# Substitutions in a nanobody designed against a YafQ family toxin

The target was a YafQ family toxin from a type II toxin-antitoxin system in Actinomycetota, possibly just one domain of the protein.

Target sequence: MLRVAYTAKFQRDVKRLKKKHYDLGPLEALIDLVAQNTPEALEELRRRHNMHDLKGEWSGSRECHVANAGDWLVIWRDEDTFVIFQRTGSHDDLFR

The binder was a 126-residue nanobody, numbered sequentially along its chain rather than by an antibody scheme.

Starting design: QVQLVESGGGLVQAGGSLRLSCAASGRTSSISTMGWFRQAQGKEREFVATIIWSGGSTYYTNSVKGRFTISRDDATNTVYLQMNSLKPEDTAIYYCAAYTGYSSTGGQLSLFWDYWGQGTQVTVSS

Predicted complex (target, then binder):
Amino acid sequence: MLRVAYTAKFQRDVKRLKKKHYDLGPLEALIDLVAQNTPEALEELRRRHNMHDLKGEWSGSRECHVANAGDWLVIWRDEDTFVIFQRTGSHDDLFR
Amino acid sequence: QVQLVESGGGLVQAGGSLRLSCAASGRTSSISTMGWFRQAQGKEREFVATIIWSGGSTYYTNSVKGRFTISRDDATNTVYLQMNSLKPEDTAIYYCAAYTGYSSTGGQLSLFWDYWGQGTQVTVSS
């Protein structure tokens, strides 16, 4: 399992979701899945969560969908021994 | 705006029992879940047990299932952790925590928790 870090923006995003009364359980499960970093976890991220690499200003980061209905995304960056979660929220919140 | 005070830690021989308490005070009406995390020296803080205030659902990390029991007293906003069959690997600082959001998985990541106590040391000798 990789160690996990969170940016200040990610923490603020989580607080916003809490104020909107989101069920954070699916987000917890997704964070754990990313941190596992096994072939099986990566395949599930690709298949069930539409994981893909981002381009442009987000180059080096990945995104996926949280497993509930709606427009709920998570963005993180892989480091050598860590995963850094950067943002979570709607497509509009993250990309304007 | 929420204060958490733990008590009940100490030194105990392997196989023994301890009961931890955590009293919440202040603006407690926003608390949806309370729980316990622990941190052994040189390790990251880990989830131990949580209890959702509404309905009383409980969640445990695998290494403590069957040995630890989390419970609550609604009248005093207090949670308890009954720790039985203690092992040396249970040695850690135990933190009480409170959570104002909702999680269908019990809030197992420390990131989601809003309030933390100062911690109480539990030491299990062999």

The site on the target included a helical stretch carrying F10, Q11, V14 and K18, the loop residues Y22 and D23, and a second helical stretch from L24 to D32. Strand residues R3 and Y6 completed it. The nanobody engaged this surface through CDR3, apart from a salt bridge between its framework E44 and target R3.

All structures and changes in binding here came from prediction, not measurement. Each step was made on the best design so far and compared with it, and every substitution was in the binder, in CDR3 unless noted.

## Step 1: Y102L and D114S

With Y102L and D114S, computed binding went down. Y102 had rested against target D23 and shared a backbone hydrogen bond with L24, while D114 had formed a salt bridge with target K18. The variant could not be placed reliably. Losing either the ring or the charge could have been responsible, and both substitutions were dropped.

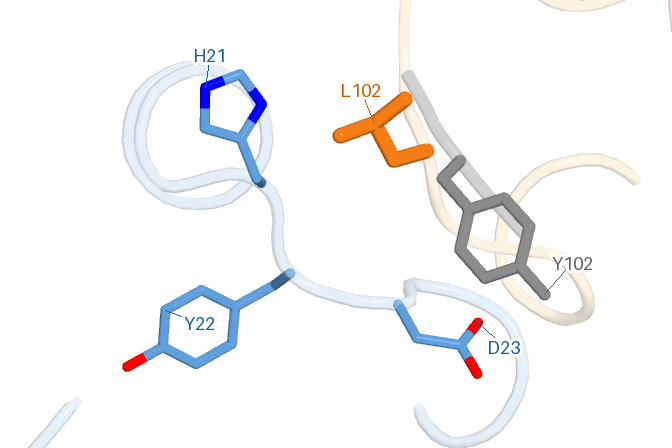
Y102L laid onto the earlier pose near target H21, Y22 and D23, with the old side chain gray, the new one orange and target residues blue. Here and below, any dashes link polar atoms that lie close in one sampled model; the text follows the consensus of the predictions, so the two can differ.

## Step 2: L111P

L111P was far inferior by the score. The leucine had nestled against target Y6, F10 and Q11, and with proline no dependable binding mode emerged. Proline has less reach and constrains the backbone, so it probably could not cover this largely nonpolar patch.

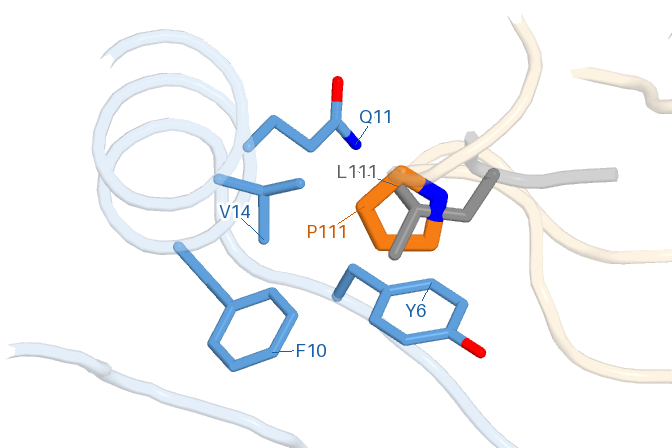
L111P beside target Y6, F10, Q11 and V14.

## Step 3: G107R

Computed binding fell with G107R. The glycine backbone had hydrogen-bonded to target E28, and the variant's placement was uncertain. Arginine near a glutamate sounds attractive, but the loop may have needed glycine's small size or flexibility to wrap around it.

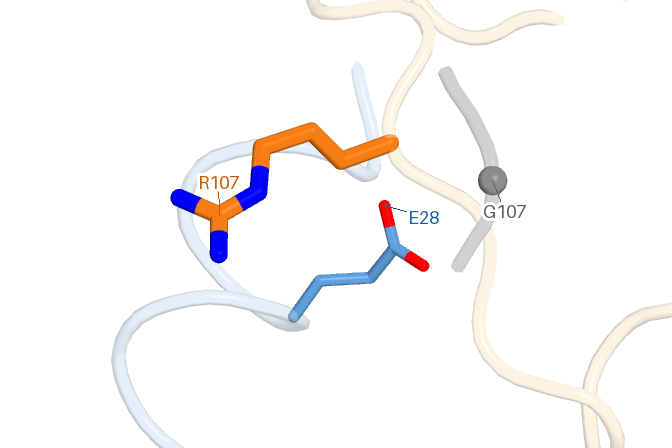
G107R laid onto the earlier pose beside target E28.

## Step 4: S104A, T105L and G107S

Combining S104A, T105L and G107S sent computed binding sharply down. S104 had hydrogen-bonded to target D23 through both backbone and side chain. T105 had touched target G25 and, like the G107 backbone, bonded to E28. The variant had no trustworthy pose, plausibly because two hydroxyls serving acidic residues had gone, though the individual effects could not be separated.

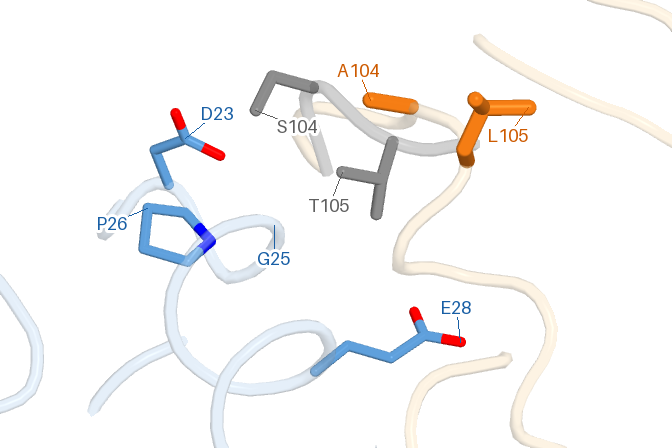
T105L and S104A near target D23, G25, P26 and E28.

## Step 5: S103D

S103D also scored as far inferior. The serine had hydrogen-bonded to target E28 and the backbone of G25, whereas the aspartate variant found no convincing position. A negative charge so close to target E28 and D23 was probably repelled.

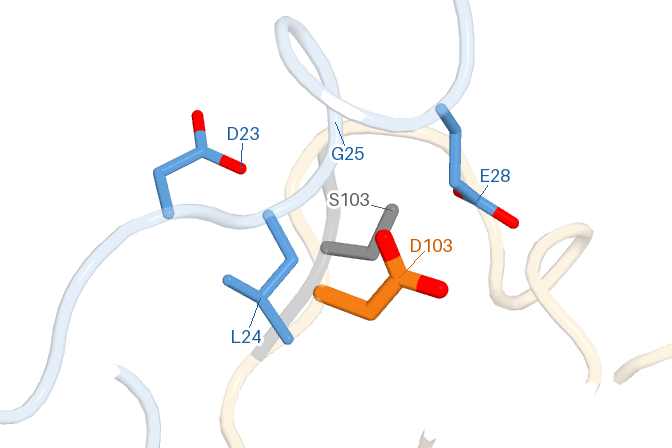
S103D laid onto the earlier pose among target D23, L24, G25 and E28.

## Step 6: L109Y and F112L

With L109Y and F112L, computed binding went up, and this became the best design so far. Y109 kept the leucine's backbone bond to target E28 and its packing against E28 and I31. It also reached D32, adding packing and a hydrogen bond, as suits a long ring tipped with a hydroxyl.

L112 gave up the phenylalanine's contacts with target V14 and L27 but kept L24, E28 and a backbone bond to K18. Elsewhere, binder T100 gained a backbone bond to K18 while Y99 lost its packing there. This step alone could not assign credit to either substitution.

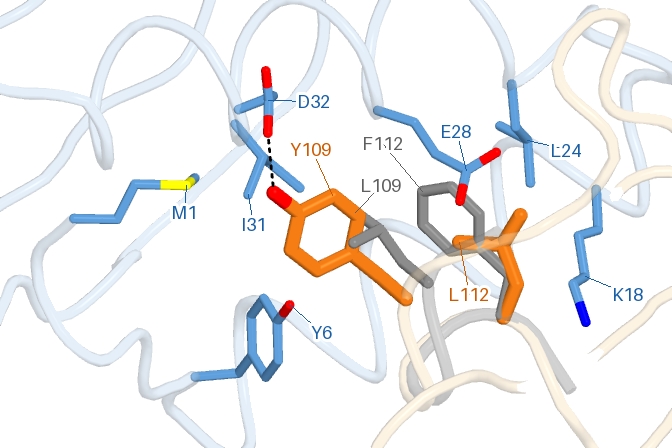
L109Y and F112L with target Y6, K18, L24, E28, I31 and D32.

## Step 7: Y102H, T105G and G107R

The combination of Y102H, T105G and G107R lowered computed binding greatly. The pose shifted, and R107 did form a salt bridge with target E28. However, H102 only grazed D23 and G25, without the backbone bond to L24, and G105 lost the threonine's hold on G25 and E28. The new ion pair apparently could not make up for those losses.

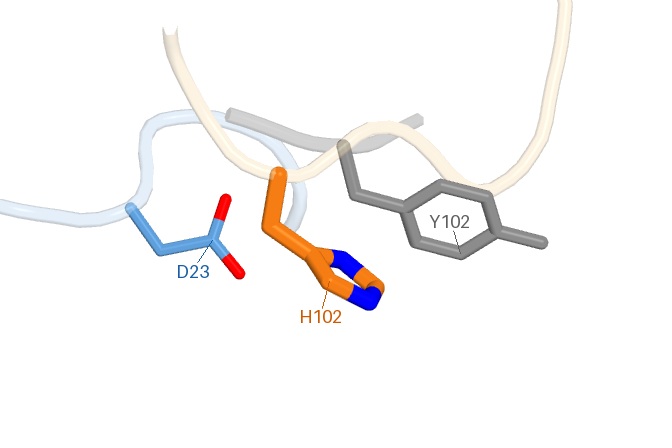
Y102H near target D23, with the old binder laid onto the new pose.

## Step 8: S103M

S103M left computed binding about level and was not kept. Methionine still lay against target L24 but lost the serine's hydrogen bonds to G25 and E28. Binder Y99 picked up contacts with K18, Y22 and L24, perhaps compensating. This tolerance suggested that aspartate's problem in step 5 had been its charge more than the missing hydroxyl.

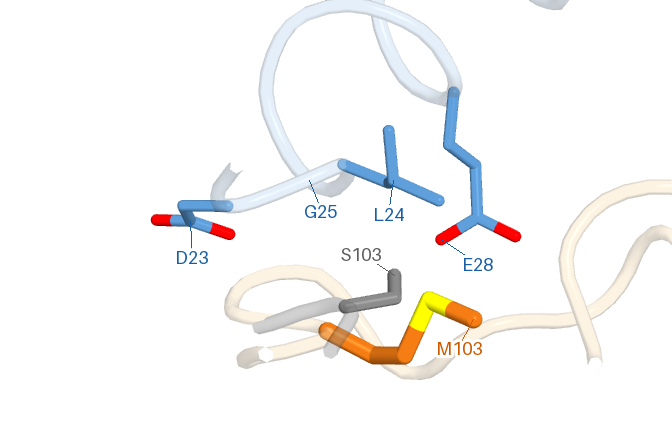
S103M among target D23, L24, G25 and E28.

## Step 9: T100E

T100E made no real difference to the score and was set aside. Both residues bonded to target K18 through the backbone, which any similar side chain could allow, and the glutamate added no salt bridge.

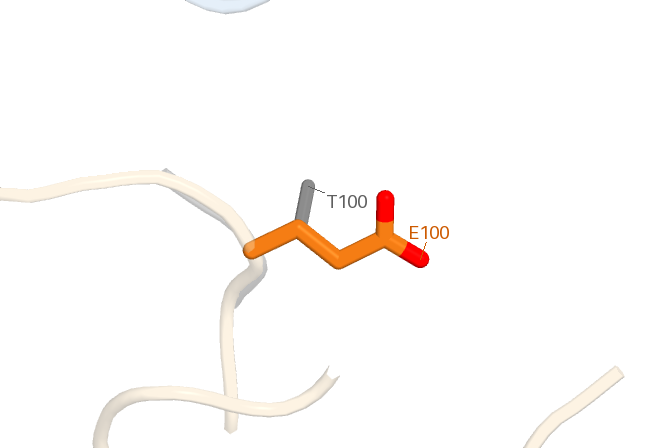
T100E, with no target residue close enough to be drawn.

## Step 10: Y99R and S104A

The design with Y99R and S104A was inferior by the score. Y99 had only brushed target K18, and R99 formed a salt bridge with E28 in a shifted pose. Meanwhile, A104 lost both hydrogen bonds to target D23, and binder Y102 came away from D23 too. Releasing that aspartate may have outweighed the new bridge, although neither substitution was tested alone.

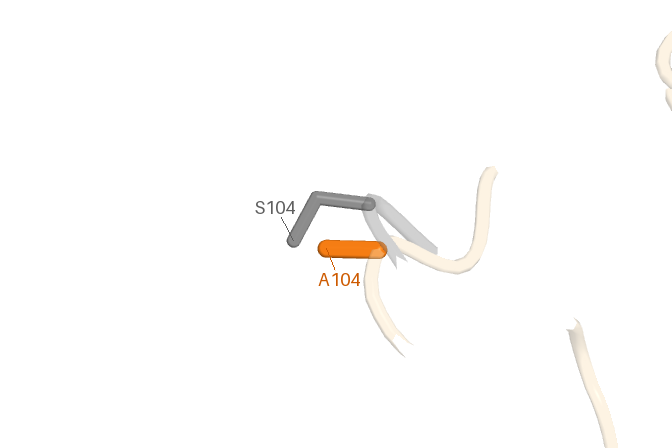
S104A with the old binder laid onto the new pose and no target residue close enough to be drawn.

## Step 11: Y102I

Computed binding dropped steeply with Y102I alone. The tyrosine had lain against target D23 with its backbone bonded to L24, and the isoleucine variant could not be positioned with confidence. A branched aliphatic side chain seemed a poor stand-in for the flat phenol ring, consistent with step 1.

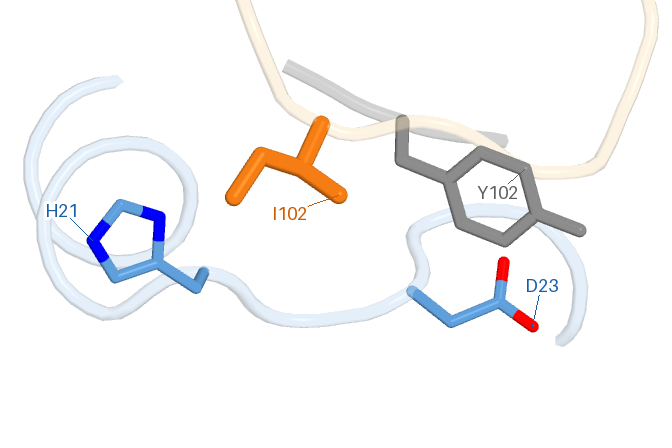
Y102I laid onto the earlier pose near target H21 and D23.

## Step 12: S104D and L112F

S104D with L112F proved far inferior by the score, and no reliable pose was found. S104 had bonded to target D23, and L112 had contacted K18, L24 and E28. Phenylalanine had been accommodated in the starting design, so an aspartate facing D23 was the likelier culprit, though this was not isolated.

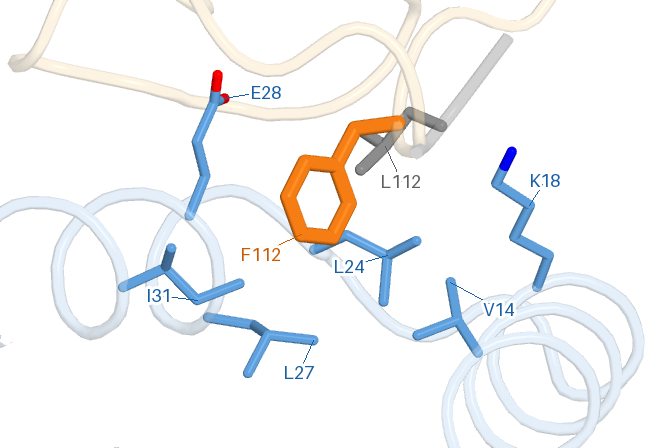
L112F among target V14, K18, L24, L27, E28 and I31.

## Step 13: Y102D, S104D and G107R

Y102D, S104D and G107R together brought a large fall in computed binding. The original residues had held target D23, L24 and E28, while the variant's position was unresolved. Two new carboxylates near D23 probably caused repulsion, and G107R had already been unfavorable alone.

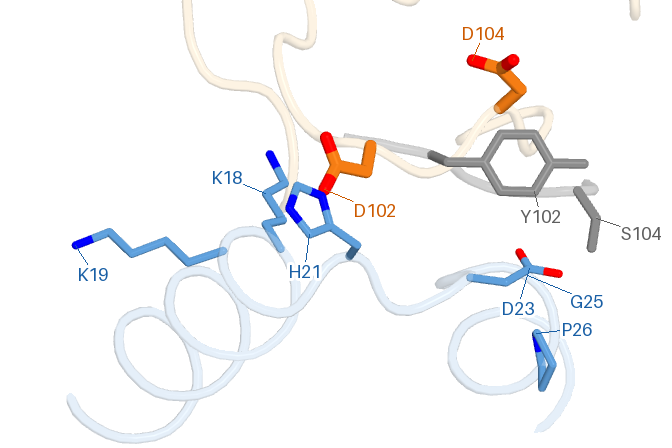
Y102D and S104D laid onto the earlier pose near target K18, K19, H21, D23, G25 and P26.

## Step 14: Y99F

Y99F raised computed binding and was carried forward. Removing the hydroxyl left the ring in the same marginal contact with target K18. Binder T100 lost its backbone bond to K18, and L111 lost a contact with V14, so the contacts did not explain the gain.

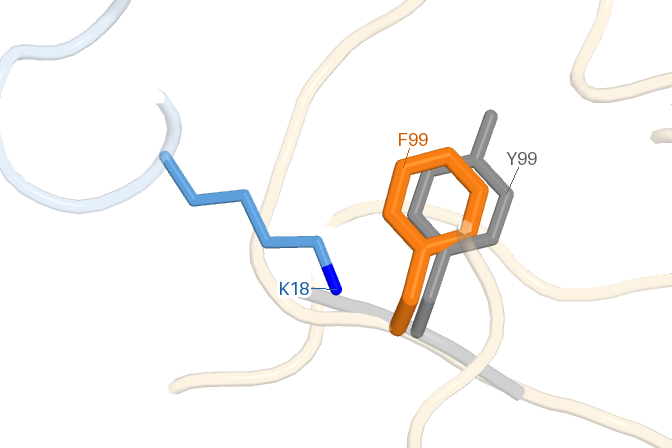
Y99F near target K18.

## Step 15: Y109L

Reverting with Y109L drove computed binding far down. Leucine retained target E28 and I31 and touched Y6, but lost the tyrosine's contact with V4 and both its packing and hydrogen bond with D32. This isolated the value of Y109 and suggested that it had contributed to the gain in step 6, probably by reaching D32.

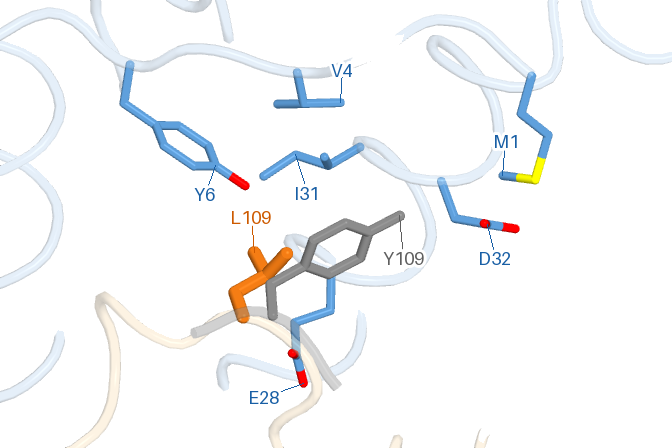
Y109L near target V4, Y6, E28, I31 and D32.

## Step 16: G55D, T100E and W113Y

The design with G55D in CDR2, T100E and W113Y was superior by the score and became the best design so far. Positions 55 and 113 had no persistent target contact before or after, and position 100 merely skimmed K18. The contacts offered no explanation, and no single substitution could be credited. T100E alone had been neutral in an earlier background.

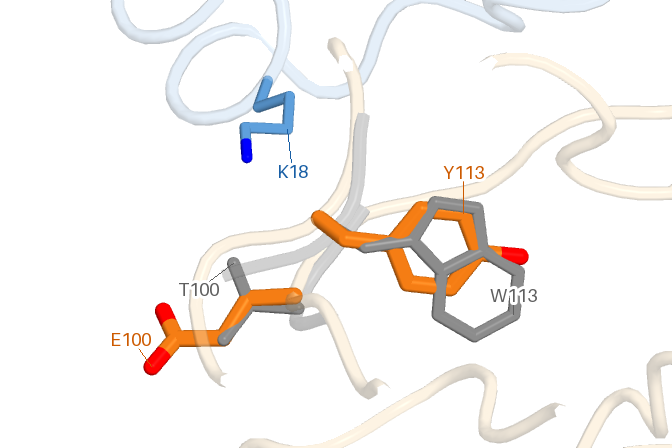
T100E and W113Y with target K18.

## Step 17: L111D

L111D cut computed binding severely. Leucine had covered target Y6, F10, Q11 and V14, and the aspartate variant had no credible pose. Burying a charge there would be costly, and together with the proline result this pointed to a need for a sizeable hydrophobic side chain.

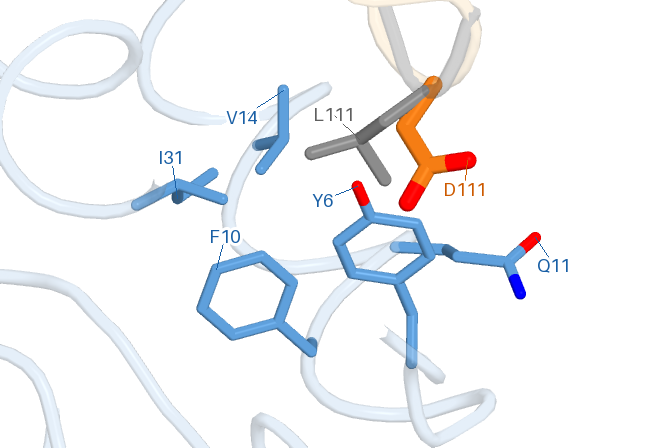
L111D laid onto the earlier pose near target Y6, F10, Q11, V14 and I31.

## Step 18: T105A, G106Y and D114E

With T105A, G106Y and D114E, the design scored as far inferior and could not be placed reliably. T105 had contacted target G25 and E28, G106 had grazed E28, and D114 had paired with K18. The lost hydroxyl, the added bulk or the longer acid could each have disturbed the fit.

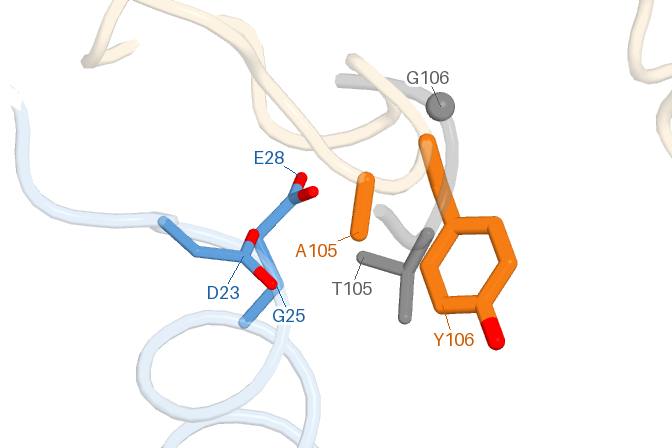
T105A and G106Y laid onto the earlier pose near target D23, G25 and E28.

## Step 19: F99Y, Y109H and L112K

Computed binding went far down with F99Y, Y109H and L112K. Y99 lost the faint touch on target K18. H109 kept a hydrogen bond to D32 but no longer packed against it. K112 kept the leucine's contacts and added a salt bridge with E28, yet binder G107 lost its bond to E28, and S103 let go of L24 and G25. The lysine may have disrupted that network, but the other two substitutions could also have contributed.

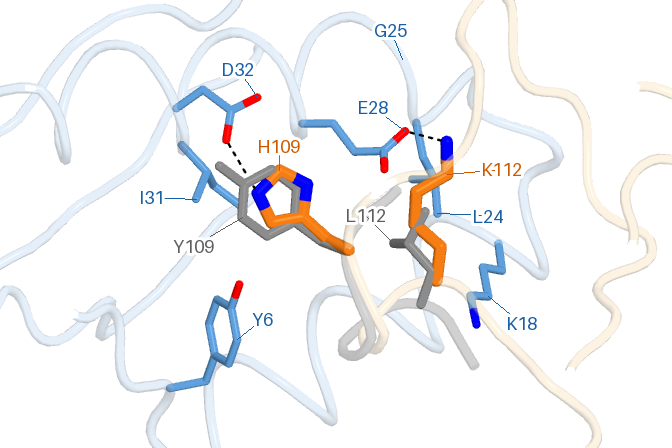
Y109H and L112K with target Y6, K18, L24, G25, E28, I31 and D32.

## The final design

The best design overall came from step 16 and carried G55D, Y99F, T100E, L109Y, F112L and W113Y. Its computed binding was far above that of the start, and its interface was predicted with confidence.

Final design: QVQLVESGGGLVQAGGSLRLSCAASGRTSSISTMGWFRQAQGKEREFVATIIWSDGSTYYTNSVKGRFTISRDDATNTVYLQMNSLKPEDTAIYYCAAFEGYSSTGGQYSLLYDYWGQGTQVTVSS

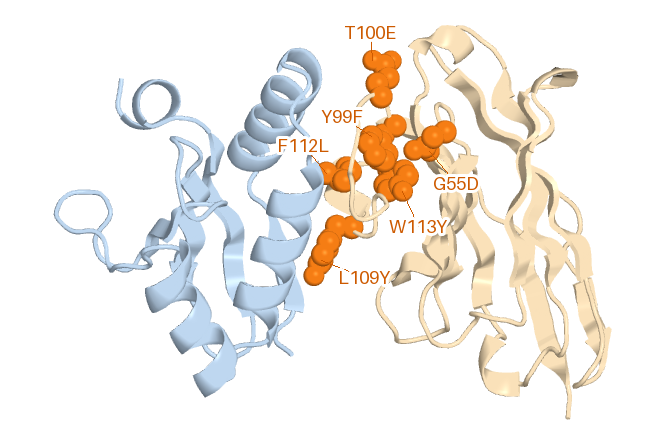
The final complex, with the target pale blue, the binder pale orange and side chains that differ from the start as orange spheres.

## What this target wants from a binder

The predictions favored a CDR3 that met the target's acidic residues with neutral hydrogen bonds. Target E28 was the hub, held by the side chains of binder S103 and T105 and the backbones of G107, Q108 and Y109. Position 107 did best as glycine, while 103 also tolerated methionine. Binder Y102 and S104 held target D23.

The clearest side-chain preferences were tyrosine at 102, tyrosine at 109 to reach target D32, and leucine at 111 against Y6, F10, Q11 and V14. Binder L112 covered target L24, and the acidic D114 and E44 paired with K18 and R3. Phenylalanine was preferred to tyrosine at 99, for unclear reasons.

The predictions argued against acids at binder positions 102 to 104, and against proline or aspartate at 111. They also discouraged chasing target E28 with arginine or lysine: every variant that gained such a salt bridge carried other substitutions, lost existing contacts and was inferior by the score.